Side chain swaps in a nanobody against a DksA domain protein

The target was the DksA C4-type domain-containing protein from a Patescibacteria bacterium.

Target sequence: MPEIIVDLPPSFKAPEVDAVLDKIFGRSRTKSIKDATCIKCEDTDLSFKDELSVIEYSISGLCQTCQDDLFGDE

Starting nanobody, numbered sequentially along the chain: QVQLVESGGRLVQTGGSLRLSCAASGDTFSIIIMGWFRQAPGKEREFVAAILVKDGNAYYADSVAGRFTISRDNAKNTVALQMNSLKPEDTAIYYCAALGSNYRLLEDFYWGQGTQVTVSS

Computed backbone of the complex, before any changes:
Amino acid sequence: MPEIIVDLPPSFKAPEVDAVLDKIFGRSRTKSIKDATCIKCEDTDLSFKDELSVIEYSISGLCQTCQDDLFGDE
Amino acid sequence: QVQLVESGGRLVQTGGSLRLSCAASGDTFSIIIMGWFRQAPGKEREFVAAILVKDGNAYYADSVAGRFTISRDNAKNTVALQMNSLKPEDTAIYYCAALGSNYRLLEDFYWGQGTQVTVSS
Repeated sequence: MPEIIVDLPPSFKAPEVDAVLDKIFGRSRTKSIKDATCIKCEDTDLSFKDELSVIEYSISGLCQTCQDDLFGDE
Repeated sequence: QVQLVESGGRLVQTGGSLRLSCAASGDTFSIIIMGWFRQAPGKEREFVAAILVKDGNAYYADSVAGRFTISRDNAKNTVALQMNSLKPEDTAIYYCAALGSNYRLLEDFYWGQGTQVTVSS
């Protein structure tokens, strides 16, 4: 499994998407990624199942558990 | 490929109410967030309201909280924006927006063509 630390910068995103994510989660996407925390649950112990999940973290700021919850384990 | 069609924009007087509607069609199974943005002349497009498809929770910009309500039709990918206590400052083109996921968040919304709302004093 790839380890994620703070090697990936936050991906560029349209300002409108950042505004919505900030409102939904109450936190800045870019700051959460820079601080290596989950934008939703604030977990700092980030572990990912694959490289696509690491890339998604750089896009959304969601840890593995929160990605699974939002994107469709059900 | 998602298509968004807004309706309901018109001229209203200050203090009035208006309901906007947006219908999504196409590959709507990928949509995770729907919402509304607005753009006044000479300004950047700004967030108004959003709803998470999965749980139905709604979120609002501070400037409209308590006056506007976003809702979603449970049977369809249709959202509505009920706008009450309208002010001249609410004058703008209102855009429906949808954010999809094909297992990952996209970098931008799908956008409708916009519907004009004008609030006269």

All structures and binding effects here came from computation, not experiment.

The first mutant, Y59L, replaced a CDR2 tyrosine that lay against the target's K23 and I24. Computed binding hardly moved, so the starting design remained the parent, the best so far and the base for further swaps. Leucine kept only the I24 contact, suggesting that the ring was dispensable.

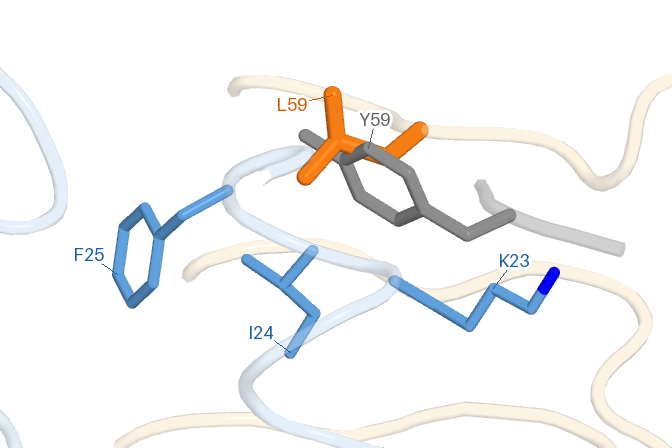
Y59L beside target K23, I24 and F25, with the old side chain gray, the new one orange and target residues blue. These views use one predicted model apiece and draw its polar contacts as dashes; the description keeps to bonds found in a majority of the models.

Y59V came paired with L105Y in CDR3, where leucine touched target S60 and F71 and its backbone hydrogen bonded to E56. The pair was predicted to be neutral and was dropped. Valine preserved both contacts at 59. Y105 had no lasting partner, but new contacts elsewhere may have compensated.

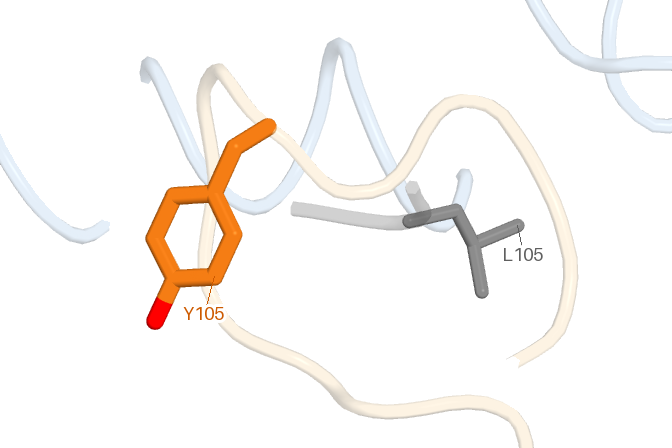
L105Y, with the old binder laid onto the new pose.

R104H changed an arginine that touched target L52 and hydrogen bonded to its backbone. Predicted binding stayed level, and the parent was retained. Histidine lay along target L52, I55, E56 and I59 and hydrogen bonded to E56, apparently an even trade.

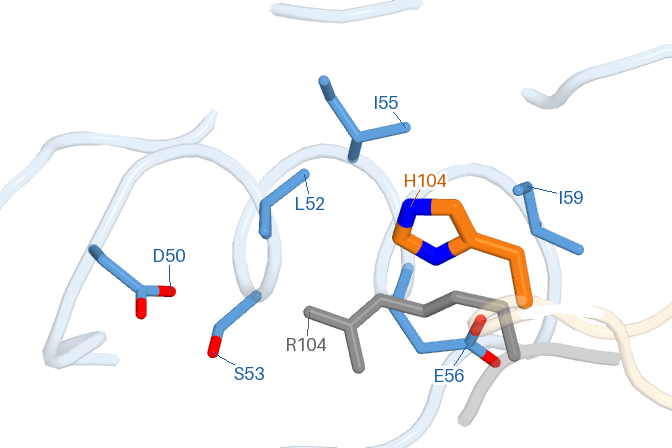
R104H near target L52, I55, E56 and I59.

The next mutant combined A50N, E107Y and F109L. A50 and E107 only grazed target V20 and K13, respectively, while F109 covered E16, V17 and V20. It was a poorer predicted binder and was discarded. It could not be placed reliably, so contacts offered no explanation.

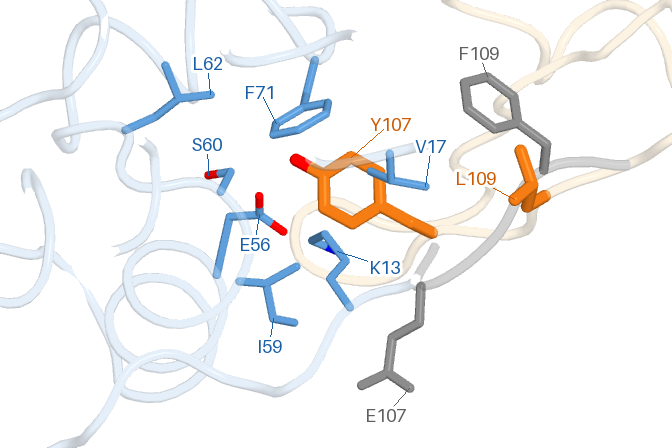
E107Y and F109L laid onto the parent's pose, near target K13, V17, E56 and F71.

L105Y returned with F109P, replacing the leucine on target S60 and F71 and the ring on E16, V17 and V20. Together they were predicted to stabilize the complex, and this mutant became the parent. Y105 met target L52, I55 and I59, and P109 touched V17. Binder L106 also reached target L21, and binder D108 formed a salt bridge with K13. Proline restricts the backbone and may have reshaped CDR3, though this mutant could not separate the two swaps.

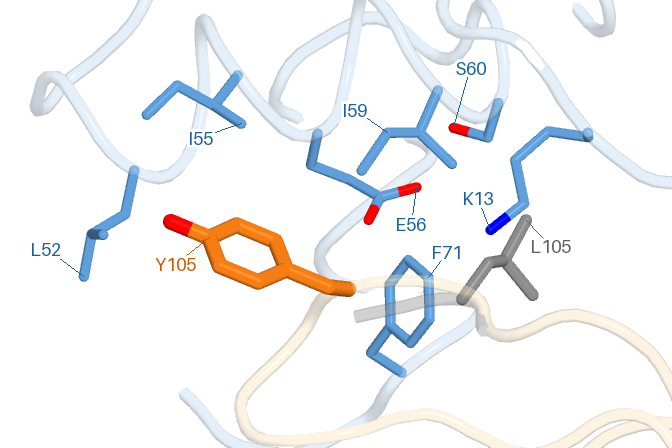
L105Y among target L52, I55, I59, S60 and F71.

I32F and P109Y put rings in place of a CDR1 isoleucine on target L70 and F71 and the proline on V17. Computed binding went down, and neither was kept. F32 held the same partners and Y109 added target E16, but binder R45 lost its salt bridge to E16, a possible cost of crowding.

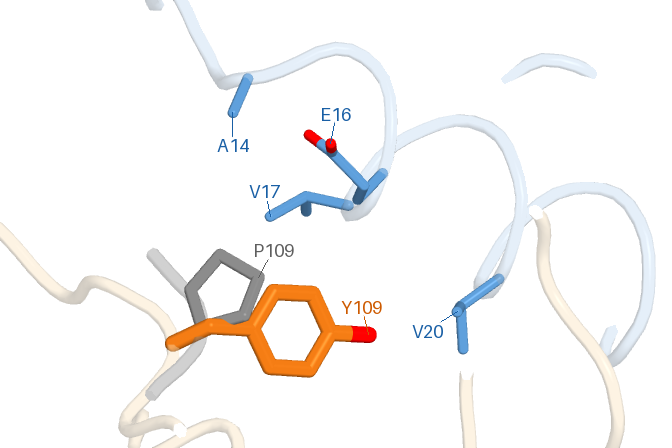
P109Y beside target A14, E16, V17 and V20.

Y59K put lysine where tyrosine had rested on target K23 and I24. The swap was expected to hurt and was set aside. Lysine touched both residues, but binder I33 lost target I24 and binder F47 lost V20, which may have loosened the hydrophobic packing.

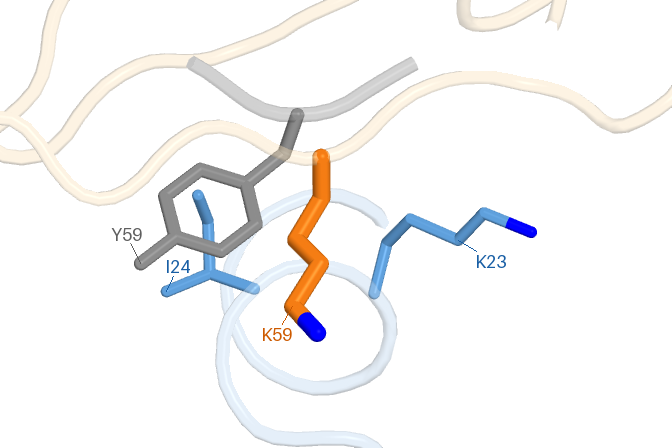
Y59K beside target K23 and I24.

Y59F and P109L altered that same tyrosine and the proline on target V17. The result was a poorer predicted binder, so the parent stood. No dependable bound structure emerged to show why.

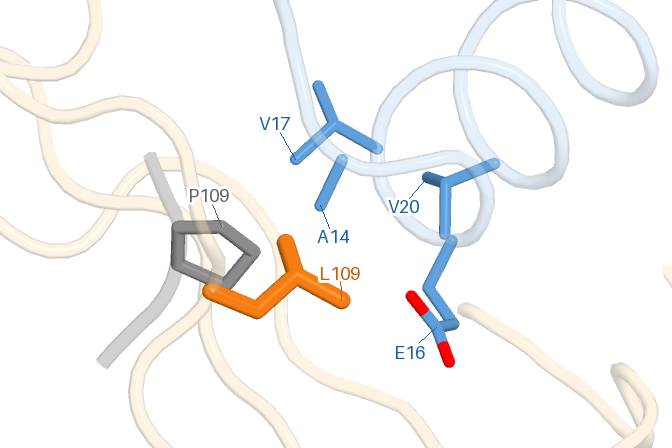
P109L near target A14, E16, V17 and V20.

Y105L restored leucine where tyrosine lay on target L52, I55 and I59. Computed binding went up, making this the parent. Leucine held those partners and added E56, perhaps fitting the helix more easily, while binder L99 gained target V20. Only F109P now differed from the start, so the net gain belonged to the proline.

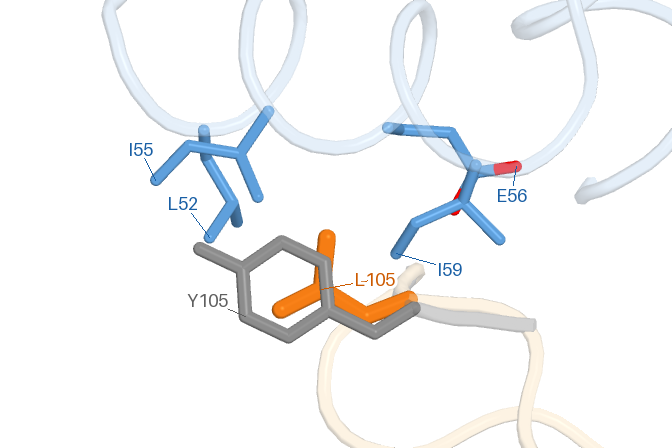
Y105L against target L52, I55, E56 and I59.

I33V and R104K came next. I33 sat on target V20 and I24, while R104 now touched F71, bonded to the Q67 backbone and formed a salt bridge with D68. The pair was predicted to destabilize the complex and was rejected. Valine no longer reached V20, and lysine lost the salt bridge despite hydrogen bonding to target S53 and Q67. Either loss could have mattered.

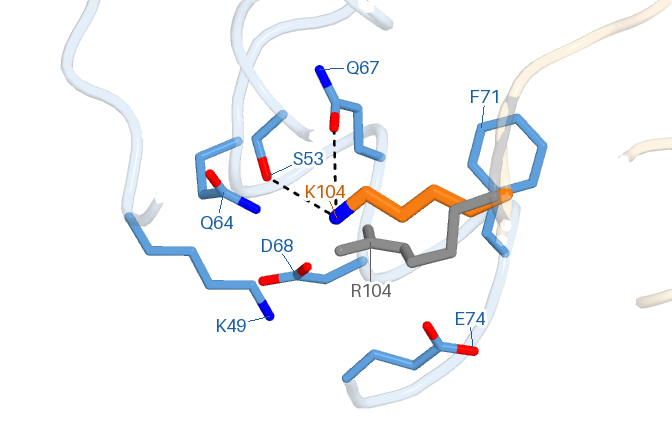
R104K near target K49, S53, Q67, D68 and F71.

I33M changed only the isoleucine on target V20 and I24. Computed binding fell sharply, and isoleucine stayed. Methionine kept I24 but missed V20, and binder L106 came off target L21. The site seemed to need isoleucine's branched shape as well as its hydrophobicity.

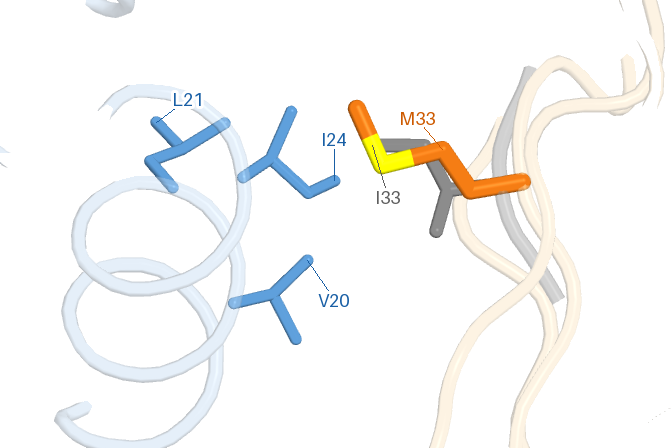
I33M beside target V20, L21 and I24.

G100S, N102S and P109F changed two CDR3 residues without stable partners and the proline on target V17. Predicted binding was essentially unchanged, and so the parent remained. Phenylalanine regained target E16 and V20, possibly offsetting the lost salt bridge between binder D108 and K13. Alongside these serines, proline had no clear advantage.

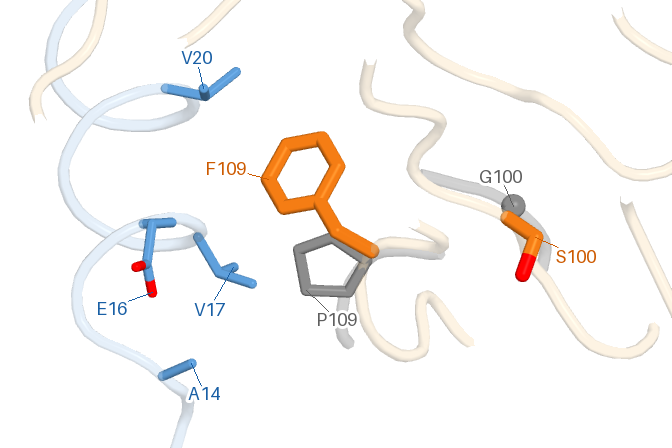
P109F and G100S, with target A14, E16, V17 and V20.

Another mutant joined Y59K, G100S and Y103R. In the parent, Y59 touched target I24, G100 had no regular partner, and Y103 brushed target L52. The trio was expected to help and was carried forward. K59 lay on target K23 and I24, while S100 and R103 made little or no contact. Binder F37, A50 and L52 gained target A19, I24 and L70, respectively, hinting at closer seating. Y59K alone had lowered predicted binding in an earlier parent, so no single swap could take the credit.

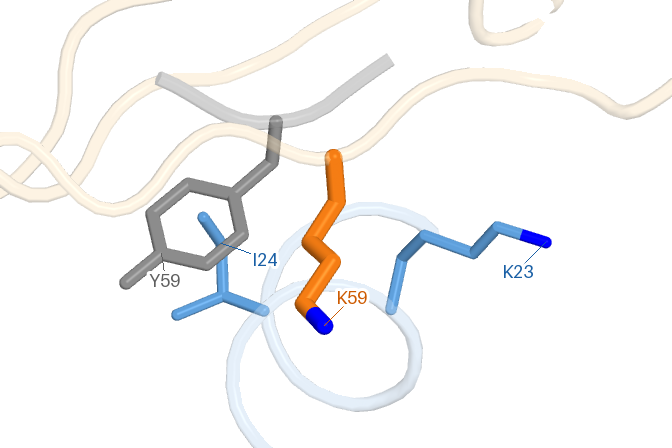
Y59K against target K23 and I24.

K59Q, S101Y and D108Q replaced the lysine on target K23 and I24, a serine on F71 and the aspartate paired with K13. This made a poorer predicted binder, which was dropped. Q59 kept its neighbors and Y101 added a hydrogen bond to the F71 backbone. Neutral Q108 could not form the salt bridge, the likeliest cost.

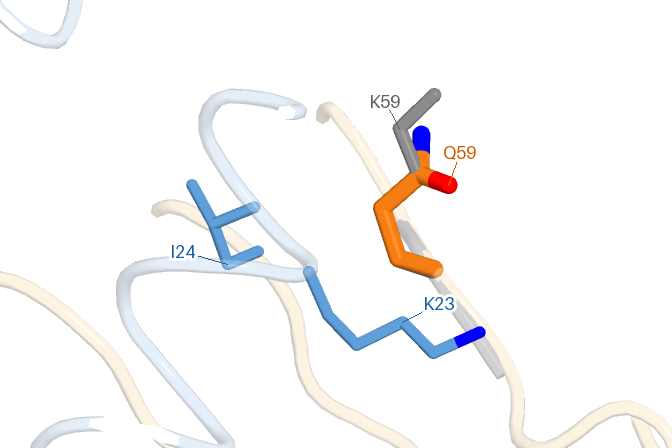
K59Q beside target K23 and I24.

I51H, R104Y and L106D were tried together. I51 skimmed target I24, R104 now engaged target D50, L52 and S53, and L106 nestled against L21, I59 and F71. The swaps were predicted to destabilize the complex greatly and were not kept. The binder shifted, with H51 still peripheral, Y104 on target I55, E56 and I59, and D106 out of the hydrophobic patch. Charge probably suited that patch badly, though the salt bridge to D50 also vanished.

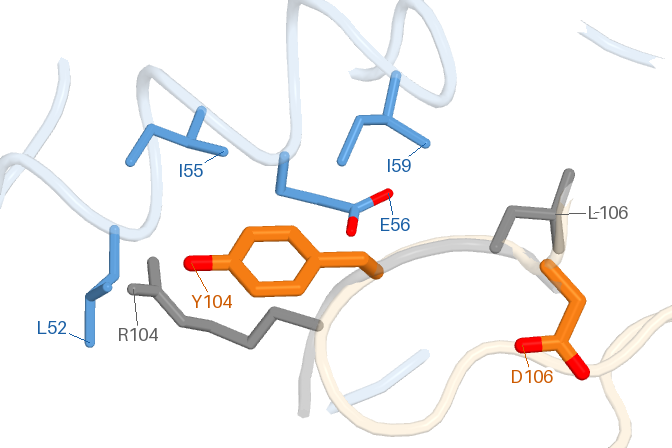
R104Y and L106D near target L52, I55, E56 and I59, with the old binder laid onto the new pose.

I33D, R104K and L106S changed the isoleucine on target V20 and I24, the arginine paired with D50, and the leucine on L21, I59 and F71. Computed binding dropped steeply, leaving the parent in place. There was no trustworthy pose to inspect, but making two hydrophobic anchors polar was a plausible cause.

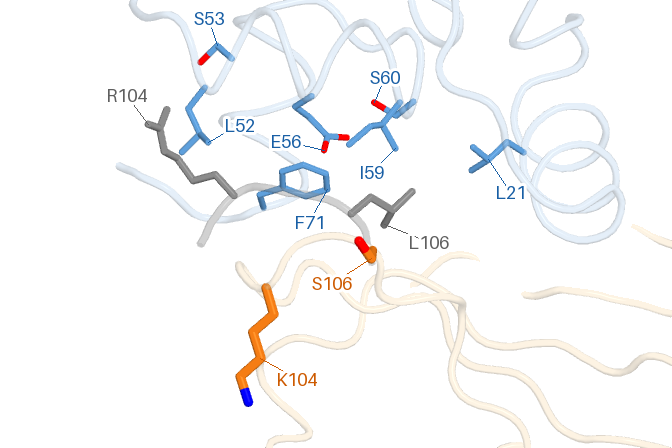
R104K and L106S laid onto the parent's pose, near target L21, L52, I59 and F71.

N102S swapped an asparagine that had no persistent contact with the target. It was expected to make little difference and was not adopted. Serine found no partner either, probably explaining the tolerance.

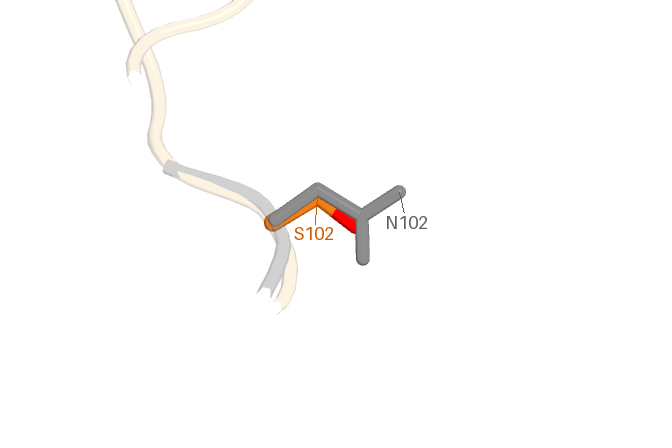
N102S, with no target residue close enough to draw.

R103N and R104F removed two arginines, one grazing target L52 and the other engaging D50, L52 and S53. The mutant was a far poorer predicted binder and was discarded. N103 only brushed target E56, while F104 spread over target L52, I55, E56 and I59. That packing may not have repaid the lost salt bridge and hydrogen bond, though neither swap was isolated.

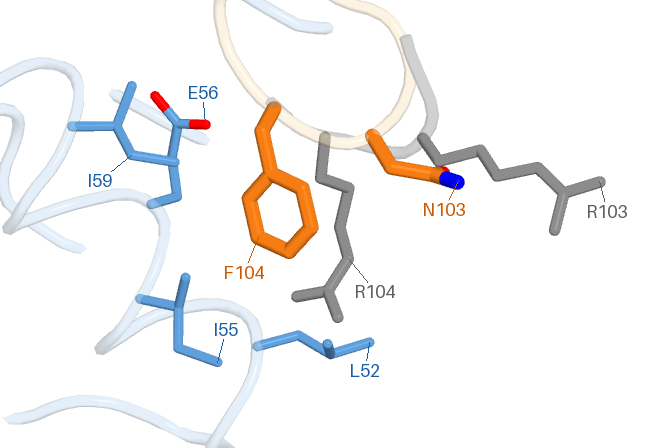
R104F and R103N near target L52, I55, E56 and I59, with the old binder laid onto the new pose.

The best design overall carried Y59K, G100S, Y103R and F109P. It was a far better predicted binder than the start, with moderate confidence in its modelled interface.

Final sequence: QVQLVESGGRLVQTGGSLRLSCAASGDTFSIIIMGWFRQAPGKEREFVAAILVKDGNAKYADSVAGRFTISRDNAKNTVALQMNSLKPEDTAIYYCAALSSNRRLLEDPYWGQGTQVTVSS

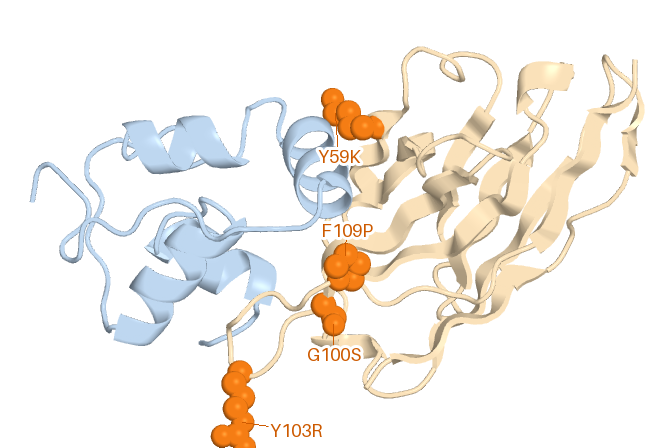
The final complex, with the target pale blue, the binder pale orange and side chains changed from the start as orange spheres.

The predictions favored a binder that covered the target's hydrophobic helix faces with well-fitted side chains. That meant isoleucine at 33 on target V20 and I24, leucine at 106 on L21, I59 and F71, and leucine over tyrosine at 105. Framework F37 and F47 added aromatic packing but were never varied. Proline at 109 helped in the starting background, while position 59 accepted several side chains, depending on context.

Around this core, the favored designs kept salt bridges from binder R45, D62 and D108 to target E16, K23 and K13, respectively. Binder R104 paired with target D50, although histidine was tolerated there early on. The predictions argued against methionine at 33, and against combinations that made 33 or 106 polar, neutralized D108, or put phenylalanine or tyrosine at 104.